The target is a catechol 2,3-dioxygenase-like lactoylglutathione lyase family enzyme.

Target sequence: MSTNVIRGMDHVGITVSDIDEATRFFSDAFGAEVIYDSVSPSDDDVKGEETENILNLFPGTKITTVRMMKLKHGPGLELFEMKGPEQSQPVRPSDYGLQHFAVYVDDINEAISLFEQAGGKMFTSPQPLMFPTEVGENNFFCYGRTPWGSVIELISLPSKLPYEDHTSLRRWKP

Starting minibinder sequence: GEEHWRLFQEVARLLQRAWRLANRKGDKEAMAETMALLKIAVRSYEDKGDIEGARRVFRALIEILREILEELR

Backbone model:
Amino acid sequence: MSTNVIRGMDHVGITVSDIDEATRFFSDAFGAEVIYDSVSPSDDDVKGEETENILNLFPGTKITTVRMMKLKHGPGLELFEMKGPEQSQPVRPSDYGLQHFAVYVDDINEAISLFEQAGGKMFTSPQPLMFPTEVGENNFFCYGRTPWGSVIELISLPSKLPYEDHTSLRRWKP
Amino acid sequence: GEEHWRLFQEVARLLQRAWRLANRKGDKEAMAETMALLKIAVRSYEDKGDIEGARRVFRALIEILREILEELR
Repeated sequence: MSTNVIRGMDHVGITVSDIDEATRFFSDAFGAEVIYDSVSPSDDDVKGEETENILNLFPGTKITTVRMMKLKHGPGLELFEMKGPEQSQPVRPSDYGLQHFAVYVDDINEAISLFEQAGGKMFTSPQPLMFPTEVGENNFFCYGRTPWGSVIELISLPSKLPYEDHTSLRRWKP
Repeated sequence: GEEHWRLFQEVARLLQRAWRLANRKGDKEAMAETMALLKIAVRSYEDKGDIEGARRVFRALIEILREILEELR
């Protein structure tokens, strides 16, 4: 049974340390474009107990910018610049929660170069995908961090994936 | 069938171990050899017209990869 009420992932929210830095990073690394600001830098900050309750923010946190960006394909990237009394450094990927998101790229080496030139840092060189369900000629991935610490995977899957023999379901493809 | 998939899974697991160990040691020759074996495994898996031939290839690759792992230890 499928449900028609759920259509898919609409966007990913990302708390960033500096909206100008993050906008430049996504633009330089991935060619992302700003669609609109829900809260522009020139607007009054969004704050108060009601905001804190709605978004489950640490008390005293204010939102200075909310910016919607898009890549060529896929869901939006919703960037939040916030300032507050308690803002922790990003946790390690082994901690519970949203660990990373992935960006599909045509050329993993070119994408790594753009990511690093934009100010990101890859954890390793490209790694071949070797899980039996995903292994294929020239299937590669690599994880890295943005300047503010978000973890992003770059992934390229030019070869057919073996999982396709075992299900009619398919991964999203740009 | 199931034997074809099971052998392919074992090949993939051994490829992963060999790659990770070679990469950790910085052994570029072993890394290149592992990638070459990966190509053979994937191409044999994709050839659905010769399942028995693919099984033979997978068994040979398992032996080769086990030797590579011993050398890398």

All structures and binding effects described here are computed predictions, not measurements.

## Step 1: Positions 39 and 42

In silico, changing K to Q at position 39 and V to A at position 42 should lower affinity relative to the starting design, our first template. Both sit on the binder's second helix. Q39 rests against target E137 as the lysine does, but A42 reaches only target G136, whereas valine also covers V135. Lost hydrophobic packing is a plausible cause, although the two edits are not tested separately. Neither is kept.

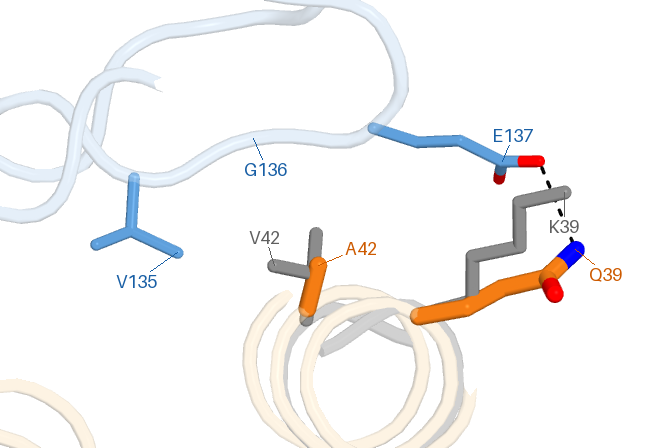
V to A at position 42 and K to Q at position 39 near target V135, G136 and E137, with old side chains gray, new ones orange and target residues blue. Here and below, any dashes link polar atoms that lie close in one sampled model; some don't hold up in repeat predictions, and the text doesn't count them.

## Step 2: Position 46

For E to N at position 46, on the second helix, the predicted verdict is beneficial. The glutamate only grazes target K160, and the asparagine makes no lasting contact with the target, so the contacts do not explain the gain. This variant becomes the template.

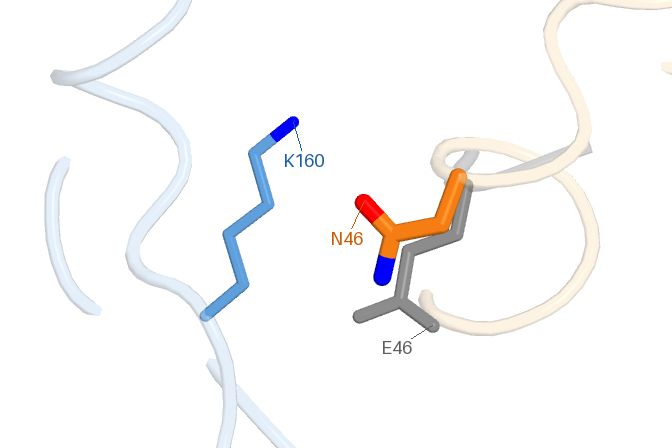
E to N at position 46, with target K160.

## Step 3: Position 39

If K to H at position 39 is tested, it should come out behind the template. Histidine keeps the packing against target E137 and adds a hydrogen bond to it, but binder R43 loses its salt bridge to that same glutamate. The new bond probably fails to repay the loss of a neighbouring charge pair. K39 stays.

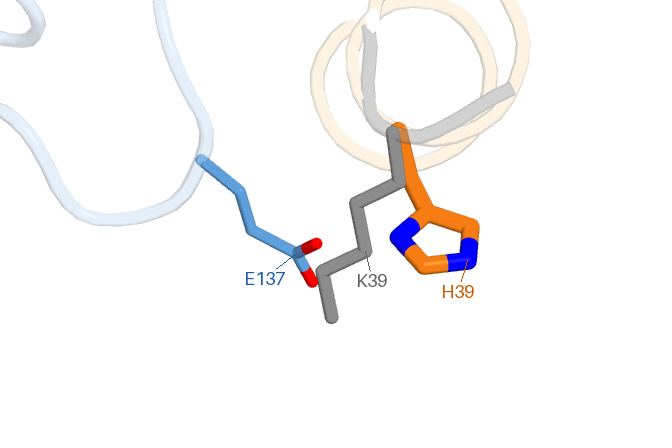
K to H at position 39, with target E137.

## Step 4: Position 5

According to the prediction, the variant with W to Q at position 5 binds far worse than the template. On the binder's first helix, W5 lies against target P132, T133, P162 and H166. The glutamine variant cannot be placed reliably on the target, so its contacts are unknown. A broad aromatic ring suits proline and histidine rings, and a smaller polar amide probably cannot replace that surface. W5 is retained.

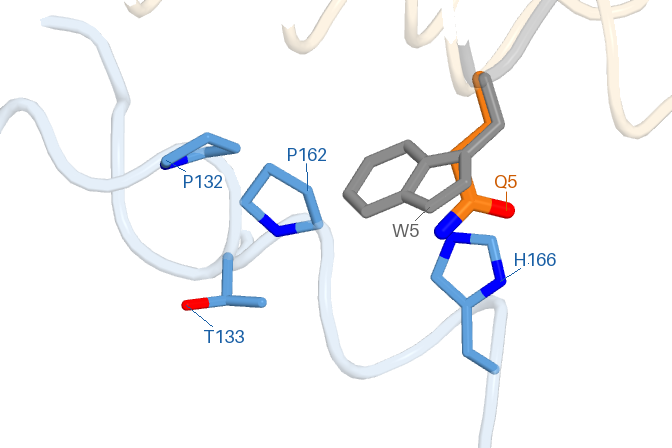
W to Q at position 5, laid onto the template's pose, with target P132, T133, P162 and H166.

## Step 5: Positions 8 and 9

Here is what F to I at position 8 and Q to I at position 9 are expected to do: lower affinity sharply. In the template's first helix, F8 touches target V135 and P162, while Q9 touches target P132. The variant has no dependable binding pose. Isoleucine is hydrophobic, but it lacks phenylalanine's reach and its branched shape is less favorable in a helix. This step alone cannot assign the loss to either edit, and both are dropped.

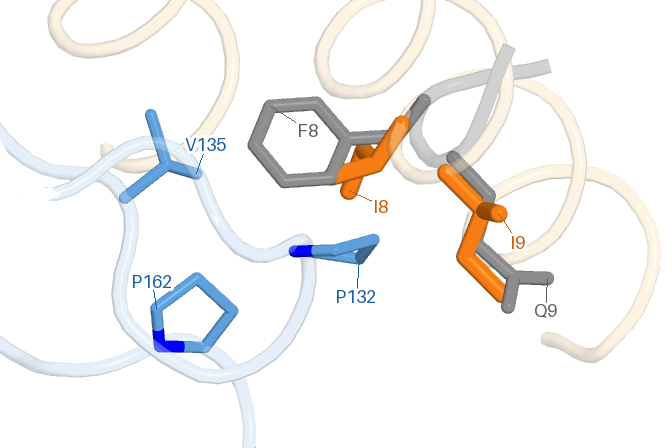
F to I at position 8 and Q to I at position 9, with target P132, V135 and P162.

## Step 6: Position 38

With L to Y at position 38 in place, the modelled binder appears to fall far short of the template. L38, on the second helix, nestles against target M130 and V135, a good nonpolar match. With tyrosine, no convincing arrangement of the complex emerges. Its larger ring and polar hydroxyl may not fit against this target loop. L38 stays.

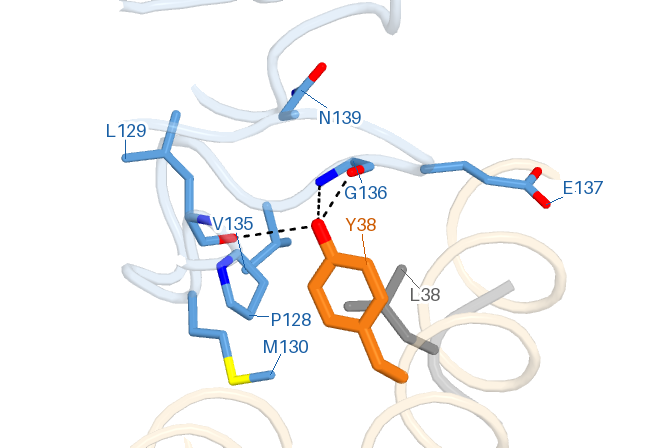
L to Y at position 38, with the target segment that includes M130 and V135.

## Step 7: Positions 12 and 23

In silico, A to V at position 12 together with N to Q at position 23 should raise affinity. Both lie on the first helix. Alanine touches only target P132, whereas valine also reaches M130, F131 and V135, apparently filling spare hydrophobic space. Glutamine, one methylene longer than asparagine, turns a glancing contact with target Q127 into a hydrogen bond. Either edit or both could supply the gain, and both enter the template.

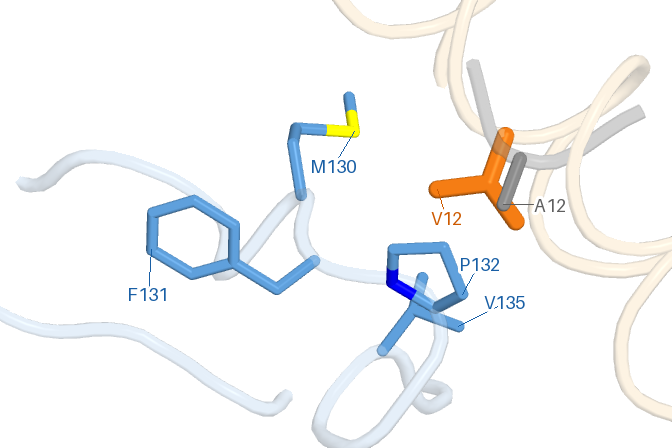
A to V at position 12, with target M130, F131, P132 and V135.

## Step 8: Position 9

For Q to I at position 9 alone, the computed effect is negligible. Both side chains lean on target P132, and the extra hydrophobicity seems to add little. This points to the F8 edit as the likelier cause of the loss in step 5, although the template has since changed. Q9 is retained.

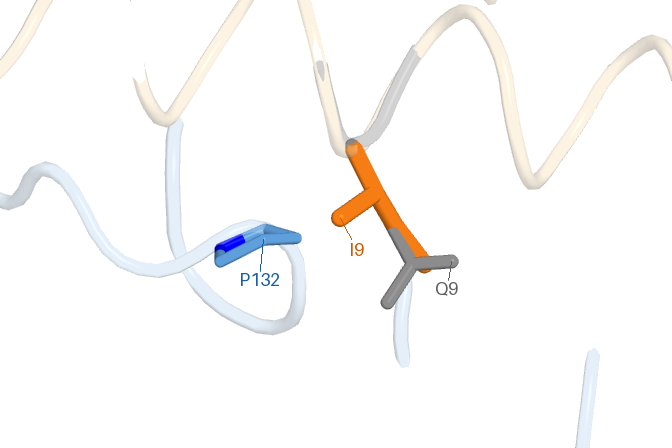
Q to I at position 9, with target P132.

## Step 9: Positions 16 and 20

If Q to R at position 16 and R to L at position 20 are tested together, they should finish ahead of the template. On the first helix, R16 keeps glutamine's contact with target M130 and extends to F131, showing that a long charged side chain can also provide packing surface. Neither residue at position 20 holds a stable target contact, though leucine could act indirectly. The credit cannot be divided, and both edits are carried forward.

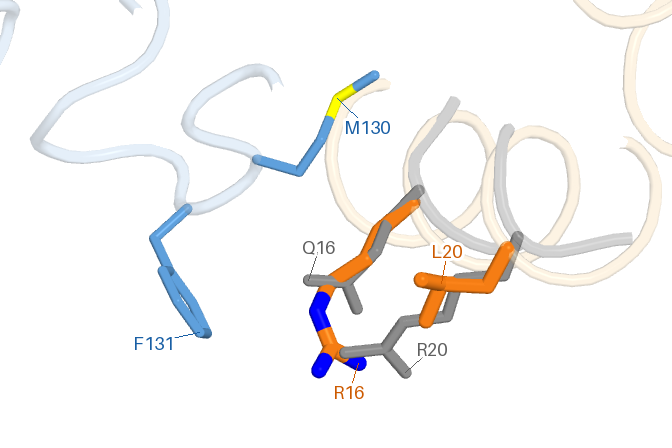
Q to R at position 16 and R to L at position 20, with target M130 and F131.

## Step 10: Positions 43 and 45

The variant with R to N at position 43 and Y to L at position 45 is predicted to bind less well than the template. These second-helix edits remove R43's salt bridge to target E137 and Y45's hydrogen bond to target D165, although L45 still meets target P162.

Elsewhere, binder K39 takes up a salt bridge with target E137, and binder L38 gains contact with target G136. However, binder K48 now lies near the like-charged target K160, and binder V12 and R16 lose touch with target V135 and F131, respectively. The losses seem to outweigh the compensation, and the template is unchanged.

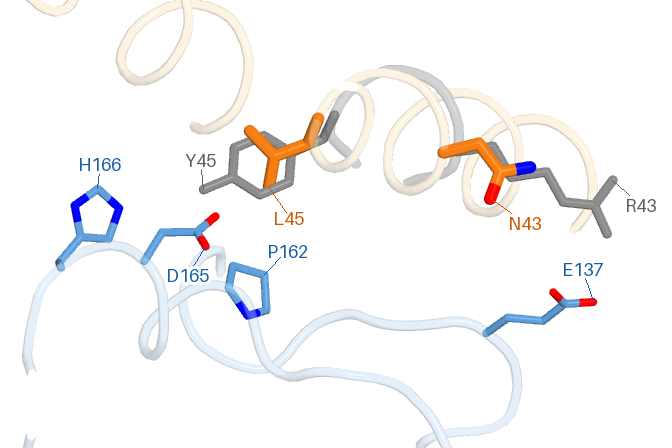
Y to L at position 45 and R to N at position 43, with target E137, P162, D165 and H166.

## Step 11: Positions 9 and 45

Here is the computed effect of Q to F at position 9 with Y to R at position 45: affinity falls steeply. F9 preserves the contact with target P132. R45 still meets target P162 and replaces the hydrogen bond to D165 with a salt bridge, while binder W5 loses contact with target T133. These modest changes do not account for so large a drop, and they show that a new salt bridge is no guarantee of improvement. Neither edit is kept.

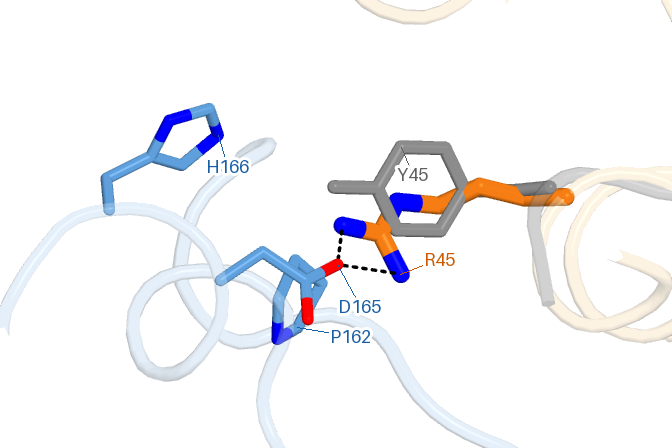
Y to R at position 45, with target P162, D165 and H166.

## Step 12: Positions 8 and 48

With F to Y at position 8 and K to Q at position 48, the binder is expected to underperform the template. F8 now contacts target P132, V135 and P162, but tyrosine keeps only V135, perhaps because its hydroxyl suits this nonpolar patch poorly. In a binder loop, neutral Q48 gives up lysine's salt bridge to target D165. Either loss could matter, and both edits are discarded.

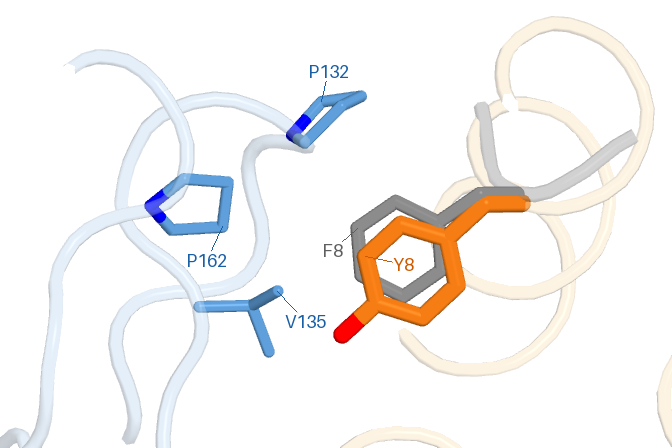
F to Y at position 8, with target P132, V135 and P162.

## Step 13: Position 5

In silico, W to S at position 5 should weaken binding. Serine sustains none of tryptophan's contacts with target P132, T133, P162 and H166, and binder R16 also loses target F131. As in step 4, a smaller polar residue seems unable to stand in for the large ring. W5 stays.

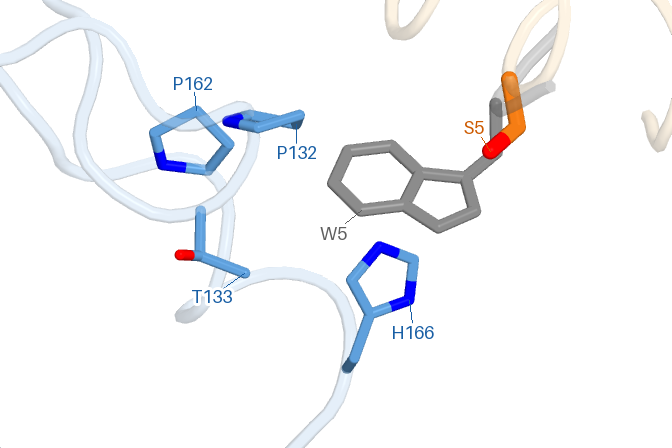
W to S at position 5, with target P132, T133, P162 and H166.

## Step 14: Positions 9 and 39

For Q to E at position 9 with K to R at position 39, the predicted verdict is little change. E9 packs against target P132 and R39 against target E137, just as their predecessors do. The first edit preserves shape and the second preserves charge, which may explain the tolerance. The template stays as it is.

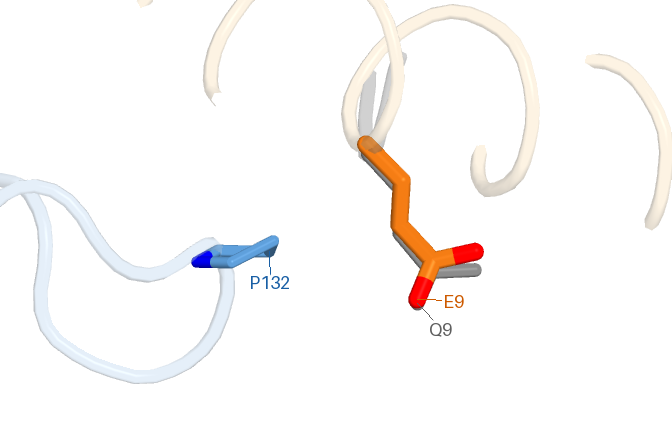
Q to E at position 9, with target P132.

## Step 15: Positions 43 and 45

If R to K at position 43 and Y to M at position 45 are tested, the variant should trail the template. Despite its positive charge, the shorter K43 only brushes target E137, where arginine forms a salt bridge. M45 loses tyrosine's hold on target P162 and D165. As in step 10, binder K39 pairs with target E137, binder K48 approaches the like-charged target K160, and binder R16 loses target F131. The substitute salt bridge again seems insufficient, and neither edit is kept.

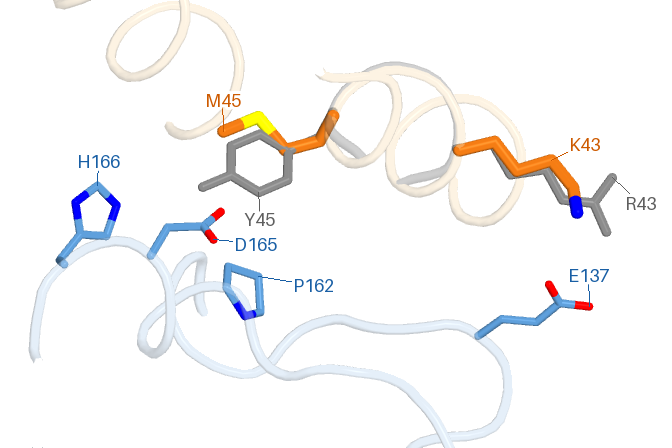
Y to M at position 45 and R to K at position 43, with target E137, P162, D165 and H166.

## The resulting design

The best design is the template from step 9. It carries A to V at position 12, Q to R at position 16, R to L at position 20, N to Q at position 23 and E to N at position 46. It is predicted to bind far better than the start, with a confidently modelled interface.

Final sequence: GEEHWRLFQEVVRLLRRAWLLAQRKGDKEAMAETMALLKIAVRSYNDKGDIEGARRVFRALIEILREILEELR

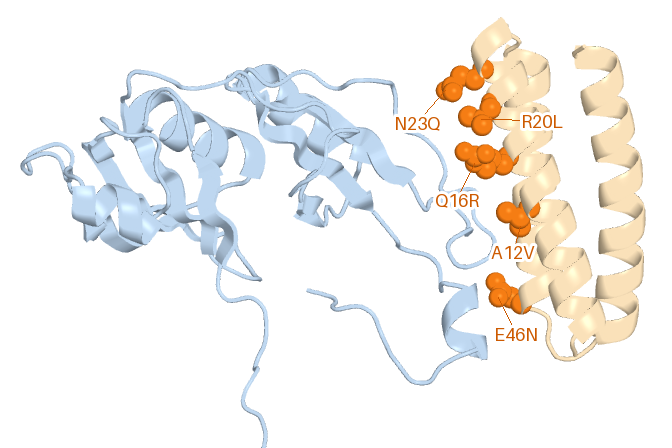
The final complex, with the target pale blue, the binder pale orange and side chains that differ from the start as orange spheres.

## What this target wants

The predictions favor hydrophobic coverage of the target loop from P128 to V135, together with nearby P162. On the binder, this means a large aromatic at position 5, probably phenylalanine at 8, and medium-sized aliphatic residues at 12, 38 and 42. Binder L15, W19 and M35 also line the interface but remain untested.

Around this core, the favored design uses a long side chain at 16 to reach target F131 and glutamine at 23 to hydrogen-bond with target Q127. Binder R43 pairs with target E137, while binder Y45 and K48 engage target D165. Much of this evidence comes from paired edits, so individual contributions are uncertain. Asparagine is preferred to glutamate at binder position 46, for no evident structural reason, and position 9 appears to accept glutamine, isoleucine or glutamate.

The predictions argue against smaller polar residues at binder position 5, tyrosine at 38 and histidine at 39. Less directly, they discourage shrinking V42 or replacing F8, R43, Y45 or K48, even when the variant gains a new polar contact.